# Fitting a minibinder to an Spx/MgsR family regulator

How does a binder complement a surface that mixes positive charges, small polar groups and an acidic patch? Side chains that meet such a surface give up some of their water, so they need partners of suitable charge at a suitable distance. That is the problem posed by this site on an Spx/MgsR family RNA polymerase-binding regulatory protein from Carnobacteriaceae.

Target sequence: MQVYTHPTCSTCKRALKWLDTHHIAYQSVDIRQQAPSSEFFIQQVEKGVPLTKMMNTSGQLYRELGLKEKVKDMTHEQIAHLLSTEGMLVKRPVMICGDRVSFGANETILEEVWLT

Starting minibinder, 93 residues: QIRTEIEIEVERYIYNNPDDDEFLDDVADIYNRVFRRYQQQQGQQNQQLLQQIDQQLEQVKKEFEDSLDEVYKLPFEERVQLLARRLDRRLFQ

The two are predicted to dock like this:
Amino acid sequence: MQVYTHPTCSTCKRALKWLDTHHIAYQSVDIRQQAPSSEFFIQQVEKGVPLTKMMNTSGQLYRELGLKEKVKDMTHEQIAHLLSTEGMLVKRPVMICGDRVSFGANETILEEVWLT
Amino acid sequence: QIRTEIEIEVERYIYNNPDDDEFLDDVADIYNRVFRRYQQQQGQQNQQLLQQIDQQLEQVKKEFEDSLDEVYKLPFEERVQLLARRLDRRLFQ
């Protein structure tokens, strides 16, 4: 499992503890240095994952870039590229193992994705 | 009793985070964790109830997303407390 995090993310810390509690092995990647690829985000959109599940819409970068209005005029390819180059716009942590993917640390979602 | 534990967790969150760009999700996750703990203490998880809780948390987060410019005029602690009061109203009233 690959887990995209960053050091000061309290949600990421809780999610990593959840993985440890369930004995799930992982490798962490600092999302500020390397975000998931644009192809990865396109695949999530093609699977029907809403943008709001993949984007940190409460963040300062999202607000400073005016993305609430700008995303209305952006293609999915443009959004995927933006997320792949600006990891702080991505909802964290991102957990990836094969076809299984989760965004954030909601335990109901983590159980449904990783324990079923 | 659930509300008391949530208040403790929110105060701890504020103390440990001088500012947080994911505060909508992080505060909502406090509520989710506390509700899940209480369901687990009953020996079984009620997935339908937990799903309903998650839906209510998402509705409040969307309401806040529409007003974030005004919310960010407040200091971090006041932003978190405003969100917590809105979540309490939605979940306990």

All structures and changes in binding here are computed from modelled interfaces, not measured. Each mutant is made from the running best and compared with it. Target residues are always marked as such, and all others belong to the binder.

## Mutant 1

Does the E22Q variant hold on to the target more tightly?

Prediction: Seemingly yes, by a large margin. Loop residue E22 forms a salt bridge with target R92. Glutamine gives that up but still rests against the arginine and hydrogen-bonds to its backbone, while adding a hydrogen bond to target T11 and packing against target N56. An amide both donates and accepts hydrogen bonds, which may suit this spot better than a charge does. E22Q is carried forward.

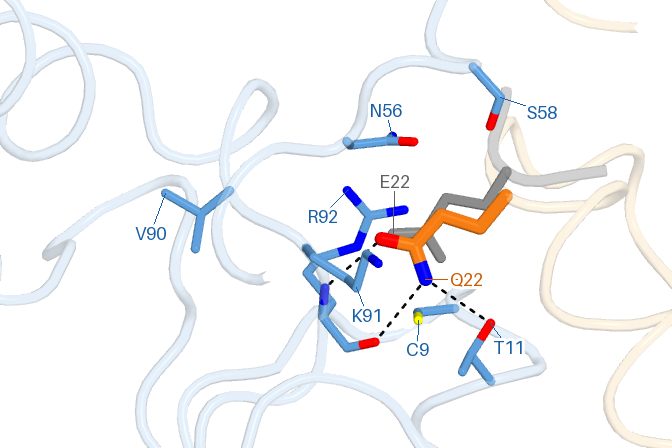
E22Q, with the old side chain gray, the new one orange, and target residues including T11, N56 and R92 blue. The close-ups each come from a single predicted structure, whose polar contacts are dashed; some don't hold up in repeat predictions, and the text doesn't count them.

## Mutant 2

True or false: with D29A, the binder no longer binds the target as well as the running best.

Prediction: True, it binds less well. In helix 2, D29 lies against target N106, whereas alanine only grazes target R14. The methyl group is probably too small to replace the lost contact. D29 stays.

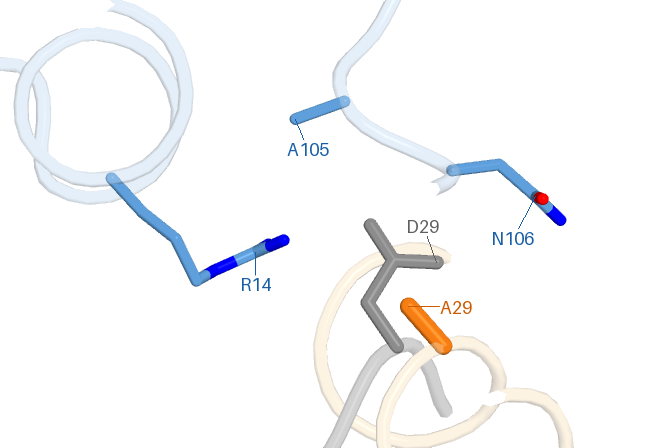
D29A with target R14, A105 and N106.

## Mutant 3

Evaluate R86E: better binder, worse binder, or equivalent?

Prediction: Equivalent. Neither residue makes a lasting contact with the target from this position in helix 4, which probably explains why reversing the charge matters so little. The substitution is not kept.

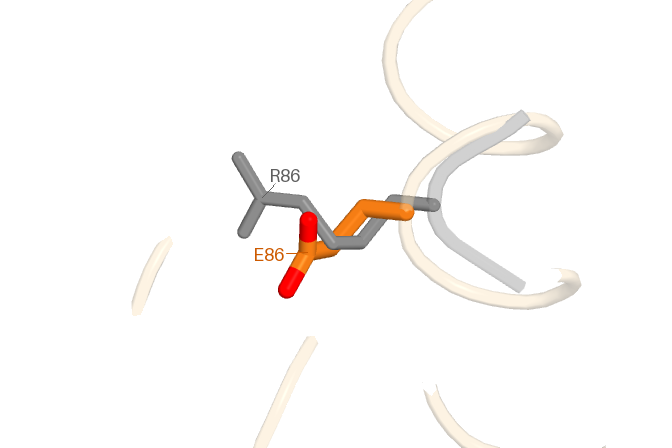
R86E, with no target residue near enough to draw.

## Mutant 4

Does the Q22R variant lose affinity for the target?

Prediction: Yes, a great deal is lost. Q22 fits among target T11, N56 and R92, but with arginine the binder cannot be placed reliably, so there are no new contacts to interpret. A long, positive side chain plausibly crowds the site and repels target K91 and R92. Q22 stays.

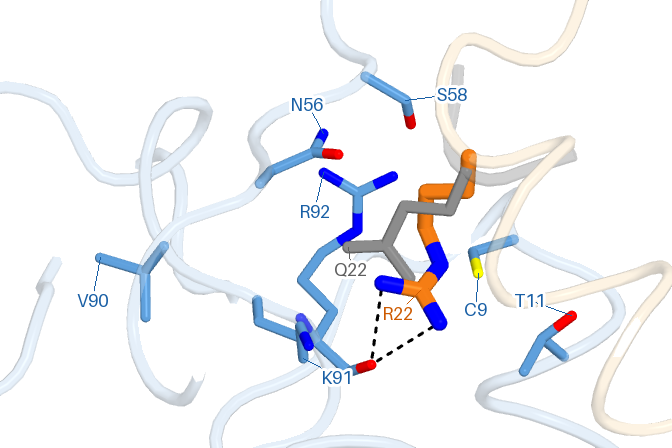
Q22R with target T11, N56, K91 and R92.

## Mutant 5

How does predicted affinity change with L68D?

Prediction: It holds steady. In helix 3, L68 leans against target S58 and R63, while aspartate finds no steady partner. Elsewhere, the backbone of D21 gains hydrogen bonds to target N56 and G59, and F23 meets target S58, so a shifted pose may offset the loss. L68 stays.

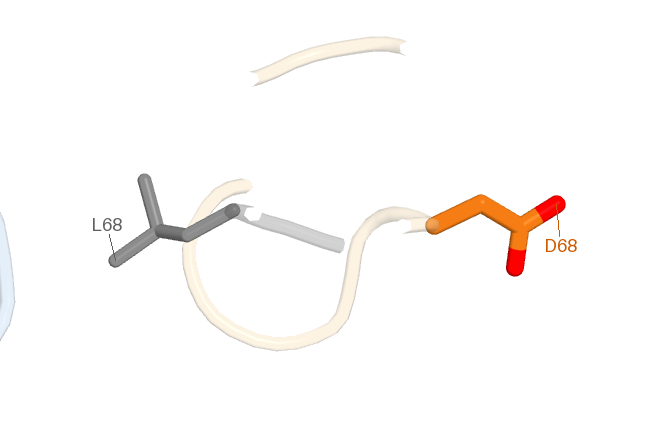
L68D, with the old binder laid onto the new pose and no target residue near enough to draw.

## Mutant 6

Does the D26Q variant grip the target more tightly?

Prediction: Seemingly not; its grip loosens. D26, in helix 2, hydrogen-bonds to target S10 and T11 and forms a salt bridge with target R14. Glutamine keeps target T11, loses target S10 and reduces the bridge to a hydrogen bond. Q22 also loses its bond to target T11, suggesting that the longer side chain disturbs its neighbours. D26Q is dropped.

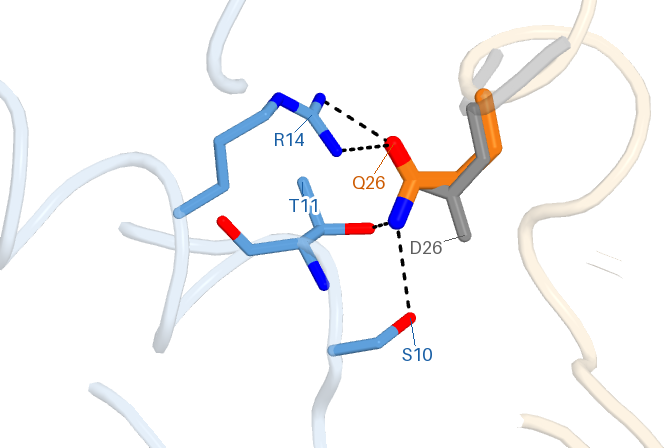
D26Q with target S10, T11 and R14.

## Mutant 7

True or false: with L24V and Q56I, the binder no longer binds as well as the running best.

Prediction: False; it binds better now. In helix 2, valine sits against target S58 just as leucine does, and position 56 in helix 3 has no steady target contact either way. E65 gains packing against target S58, while D21 loses a backbone hydrogen bond to it. Valine may let the helices settle differently, but neither substitution can be credited alone. Both are carried forward.

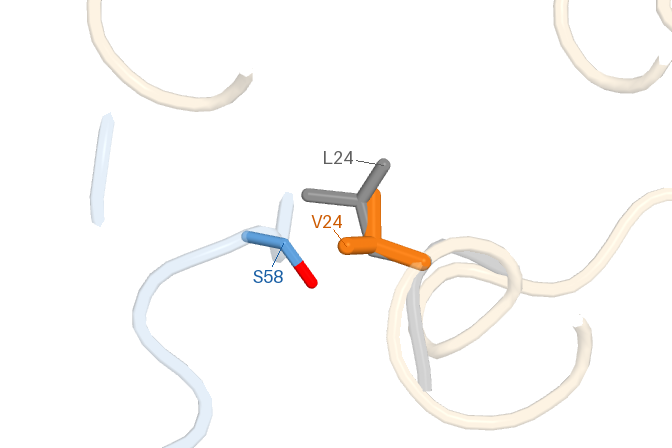
L24V with target S58.

## Mutant 8

Evaluate P18F: better binder, worse binder, or equivalent?

Prediction: Worse binder. The loop proline only brushes target T8, and phenylalanine does little more at target S10 and K13. D26 loses its hydrogen bond to target S10. The faint contacts at position 18 explain little, though proline's rigidity may help shape the loop. P18 stays.

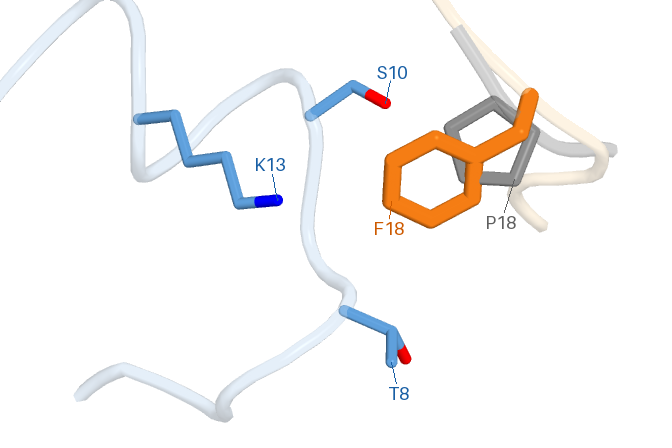
P18F with target T8, S10 and K13.

## Mutant 9

Does the variant with Y13W and E65D lose affinity for the target?

Prediction: Yes, affinity is lost. In helix 1, either aromatic ring merely skims the target. In helix 3, E65 packs against and hydrogen-bonds to target T57 and S58, whereas aspartate keeps only the bond to target T57. Shorter reach is a plausible cause, though tryptophan may contribute. Neither is kept.

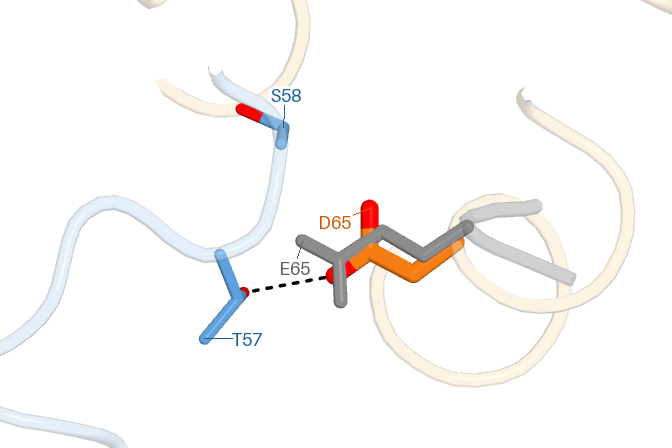
E65D with target T57 and S58.

## Mutant 10

What happens to predicted affinity with D25S and N32D?

Prediction: It falls sharply. Both positions lie in helix 2. Serine gives up the salt bridge from D25 to target K91, and position 32 switches its hydrogen bond from target T108 to target N106. R36 also loses its bridge to target E111. Removing an acid near a lysine and adding one near the acidic patch could each be costly. Both are dropped.

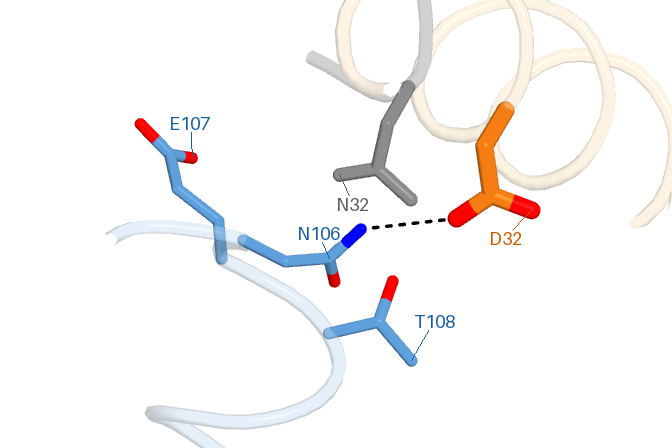
N32D with target N106, E107 and T108.

## Mutant 11

Does the variant with V24D and R36T hold on to the target more tightly?

Prediction: Seemingly not; its grip loosens greatly. In the running best, V24 rests on target S58, while R36 lies along target E107 and T108 and pairs with target E111. The mutant has no trustworthy bound arrangement. Burying a charge at 24, losing arginine's reach and charge at 36, or both may be responsible. Neither is kept.

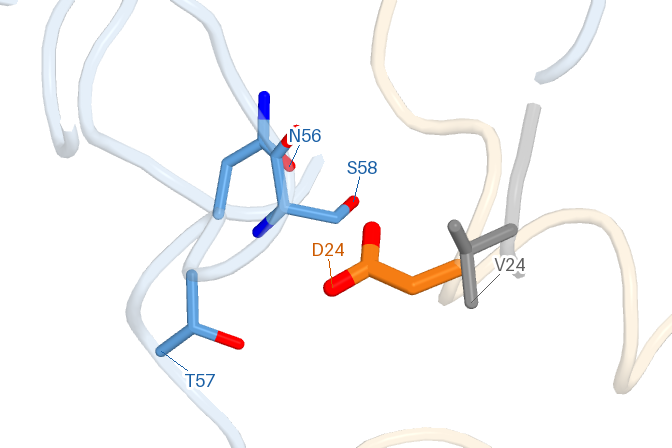
V24D laid onto the earlier design's pose, with target N56, T57 and S58.

## Mutant 12

True or false: with D66N, the binder no longer binds as well as the running best.

Prediction: False; it binds about as well. The salt bridge from helix 3 to target K68 becomes a hydrogen bond, and other contacts are unchanged. A neutral polar partner seems sufficient for this lysine. The running best keeps D66.

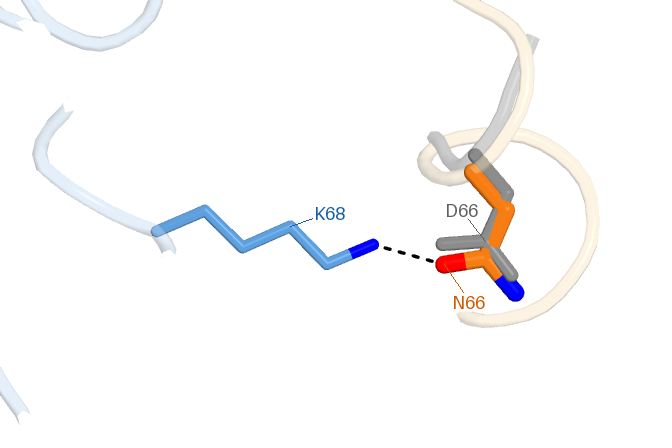
D66N with target K68.

## Mutant 13

Evaluate D26S: better binder, worse binder, or equivalent?

Prediction: Better binder. Serine keeps the hydrogen bond to target T11, although it loses aspartate's packing there and its bond to target S10. N17 and D20 also release target S10, while N32 gains a bond to the backbone of target E107. Given glutamine's poorer result, a compact polar group may let helix 2 sit more favorably. D26S is carried forward.

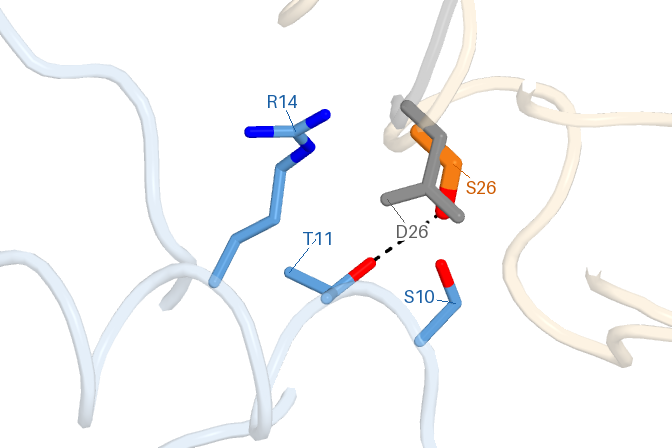
D26S with target S10, T11 and R14.

## Mutant 14

Does the R33E variant lose affinity for the target?

Prediction: Yes, affinity drops. R33, in helix 2, touches target R14 and E107, despite sharing the former's charge. Glutamate makes no salt bridge with target R14 and remains against target E107, now a like charge. It apparently trades one repulsion for another while losing some packing. R33 stays.

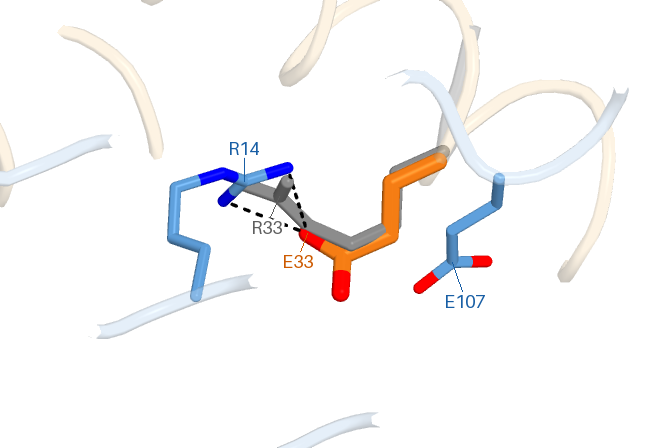
R33E with target R14 and E107.

## Mutant 15

How does predicted affinity respond to L68A?

Prediction: It falls. Leucine's packing against target S58 and R63 shrinks to a glancing contact with the arginine, and E65 loses its bond to the backbone of target S58. Lost packing cannot be the whole explanation, since L68D is tolerated in an earlier background. Aspartate's charge or its altered pose may compensate where alanine cannot. L68 stays.

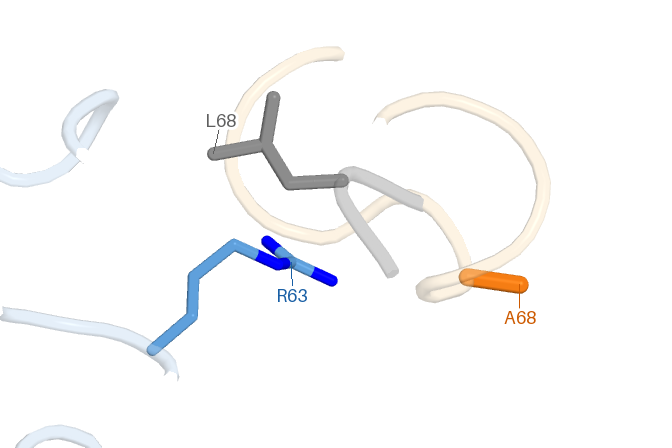
L68A with target R63, the old binder laid onto the new pose.

## Mutant 16

Does the variant with D29E and L68F hold the target more tightly?

Prediction: Seemingly not; its grip is far looser. D29 is only lightly engaged in the running best, whereas glutamate presses against target A105 and N106 and bonds to the alanine's backbone. Phenylalanine keeps target R63 but exchanges target S58 for target Y62, and E65 loses its bond to target S58. These contacts do not explain so large a loss, though the added bulk may strain the fit. Both are dropped.

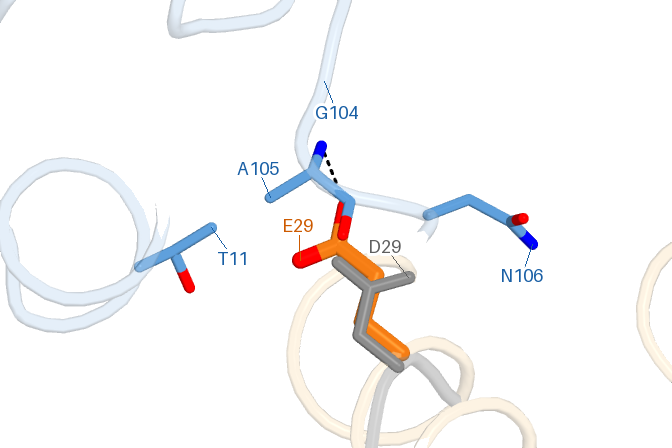
D29E with target T11, G104, A105 and N106.

## Mutant 17

True or false: with L68V and D69E, the binder no longer binds as well as the running best.

Prediction: True, it binds less well. Valine loses leucine's contacts with target S58 and R63, while glutamate preserves the neighbouring salt bridge to target R63. E65 and Y72 both lose bonds to the backbone of target S58. Helix 3 seems less well seated, though either substitution could be responsible. Neither is kept.

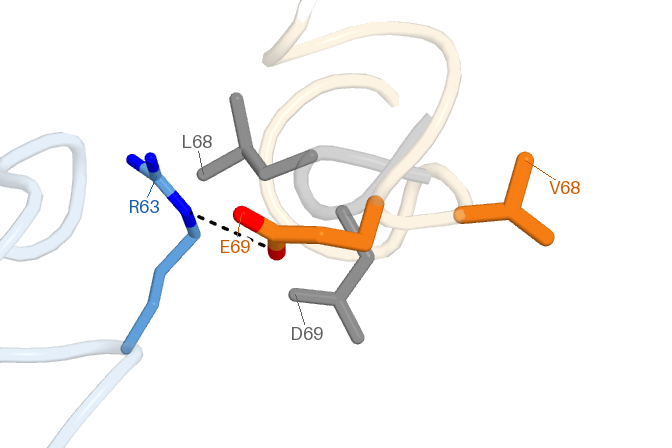
L68V and D69E with target R63, the old binder laid onto the new pose.

## Mutant 18

Evaluate R36M with Y72H: better binder, worse binder, or equivalent?

Prediction: Worse binder. Methionine still lies on the acidic patch but lacks arginine's hydrogen bond to target T108 and bridge to target E111. In helix 3, histidine stays against target R63 without tyrosine's bond to the backbone of target S58, and D69 loses its salt bridge. Packing alone apparently cannot replace this set of polar contacts. Both are dropped.

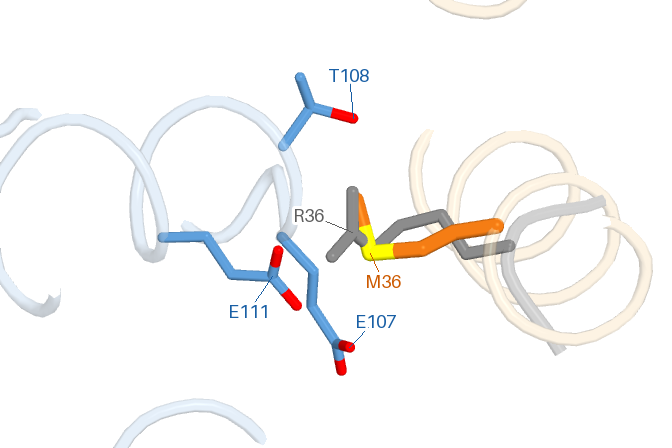
R36M with target E107, T108 and E111.

## Mutant 19

What change in predicted affinity results from N17D and L68I?

Prediction: It stays about level. Loop residue N17 hardly reaches target S10, whereas aspartate hydrogen-bonds to its side chain and backbone. Isoleucine keeps target R63 but leaves target S58, to which E65 also loses its bond. Gains and losses may cancel. Neither substitution is kept.

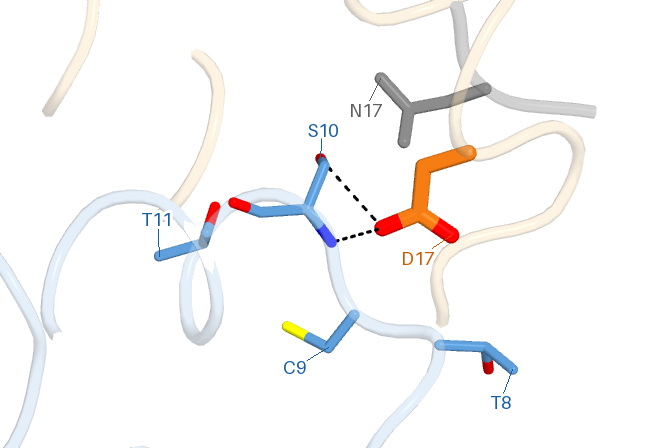
N17D with target T8, C9, S10 and T11.

## What this target wants from a binder

The overall best is mutant 13, which carries E22Q, L24V, D26S and Q56I. It is predicted to bind far better than the starting design, with a confidently modelled interface.

Final sequence: QIRTEIEIEVERYIYNNPDDDQFVDSVADIYNRVFRRYQQQQGQQNQQLLQQIDQILEQVKKEFEDSLDEVYKLPFEERVQLLARRLDRRLFQ

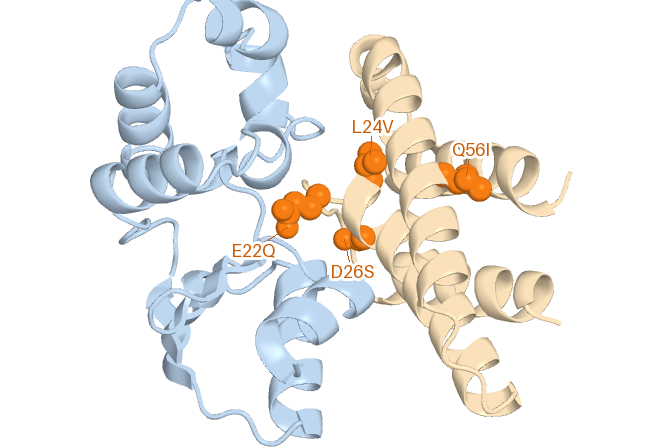
The final complex, with the target pale blue, the binder pale orange and the side chains that differ from the start as orange spheres.

The predictions favor well-sized polar groups over simply matching a basic surface with acids. The clearest case is glutamine at 22, against target N56 and R92, with D21 alongside supplying a salt bridge. In helix 2, they favor a small hydroxyl at 26 for target T11 and arginine at 33 over glutamate. Paired substitutions suggest, less directly, a compact hydrophobic residue at 24, an acid at 25, an amide at 32 and arginine at 36 for the acidic patch.

Helix 3 covers target T57, S58 and R63. Here the favored design has glutamate at 65, leucine at 68, an acid at 69 and tyrosine at 72, although 68 tolerates some replacements and 66 needs no charge.

The predictions argue against arginine at 22, glutamine at 26, alanine at 29 or 68, and phenylalanine in place of the loop proline at 18. They also disfavor combinations that enlarge both 29 and 68 or strip polar contacts from the target's acidic patch.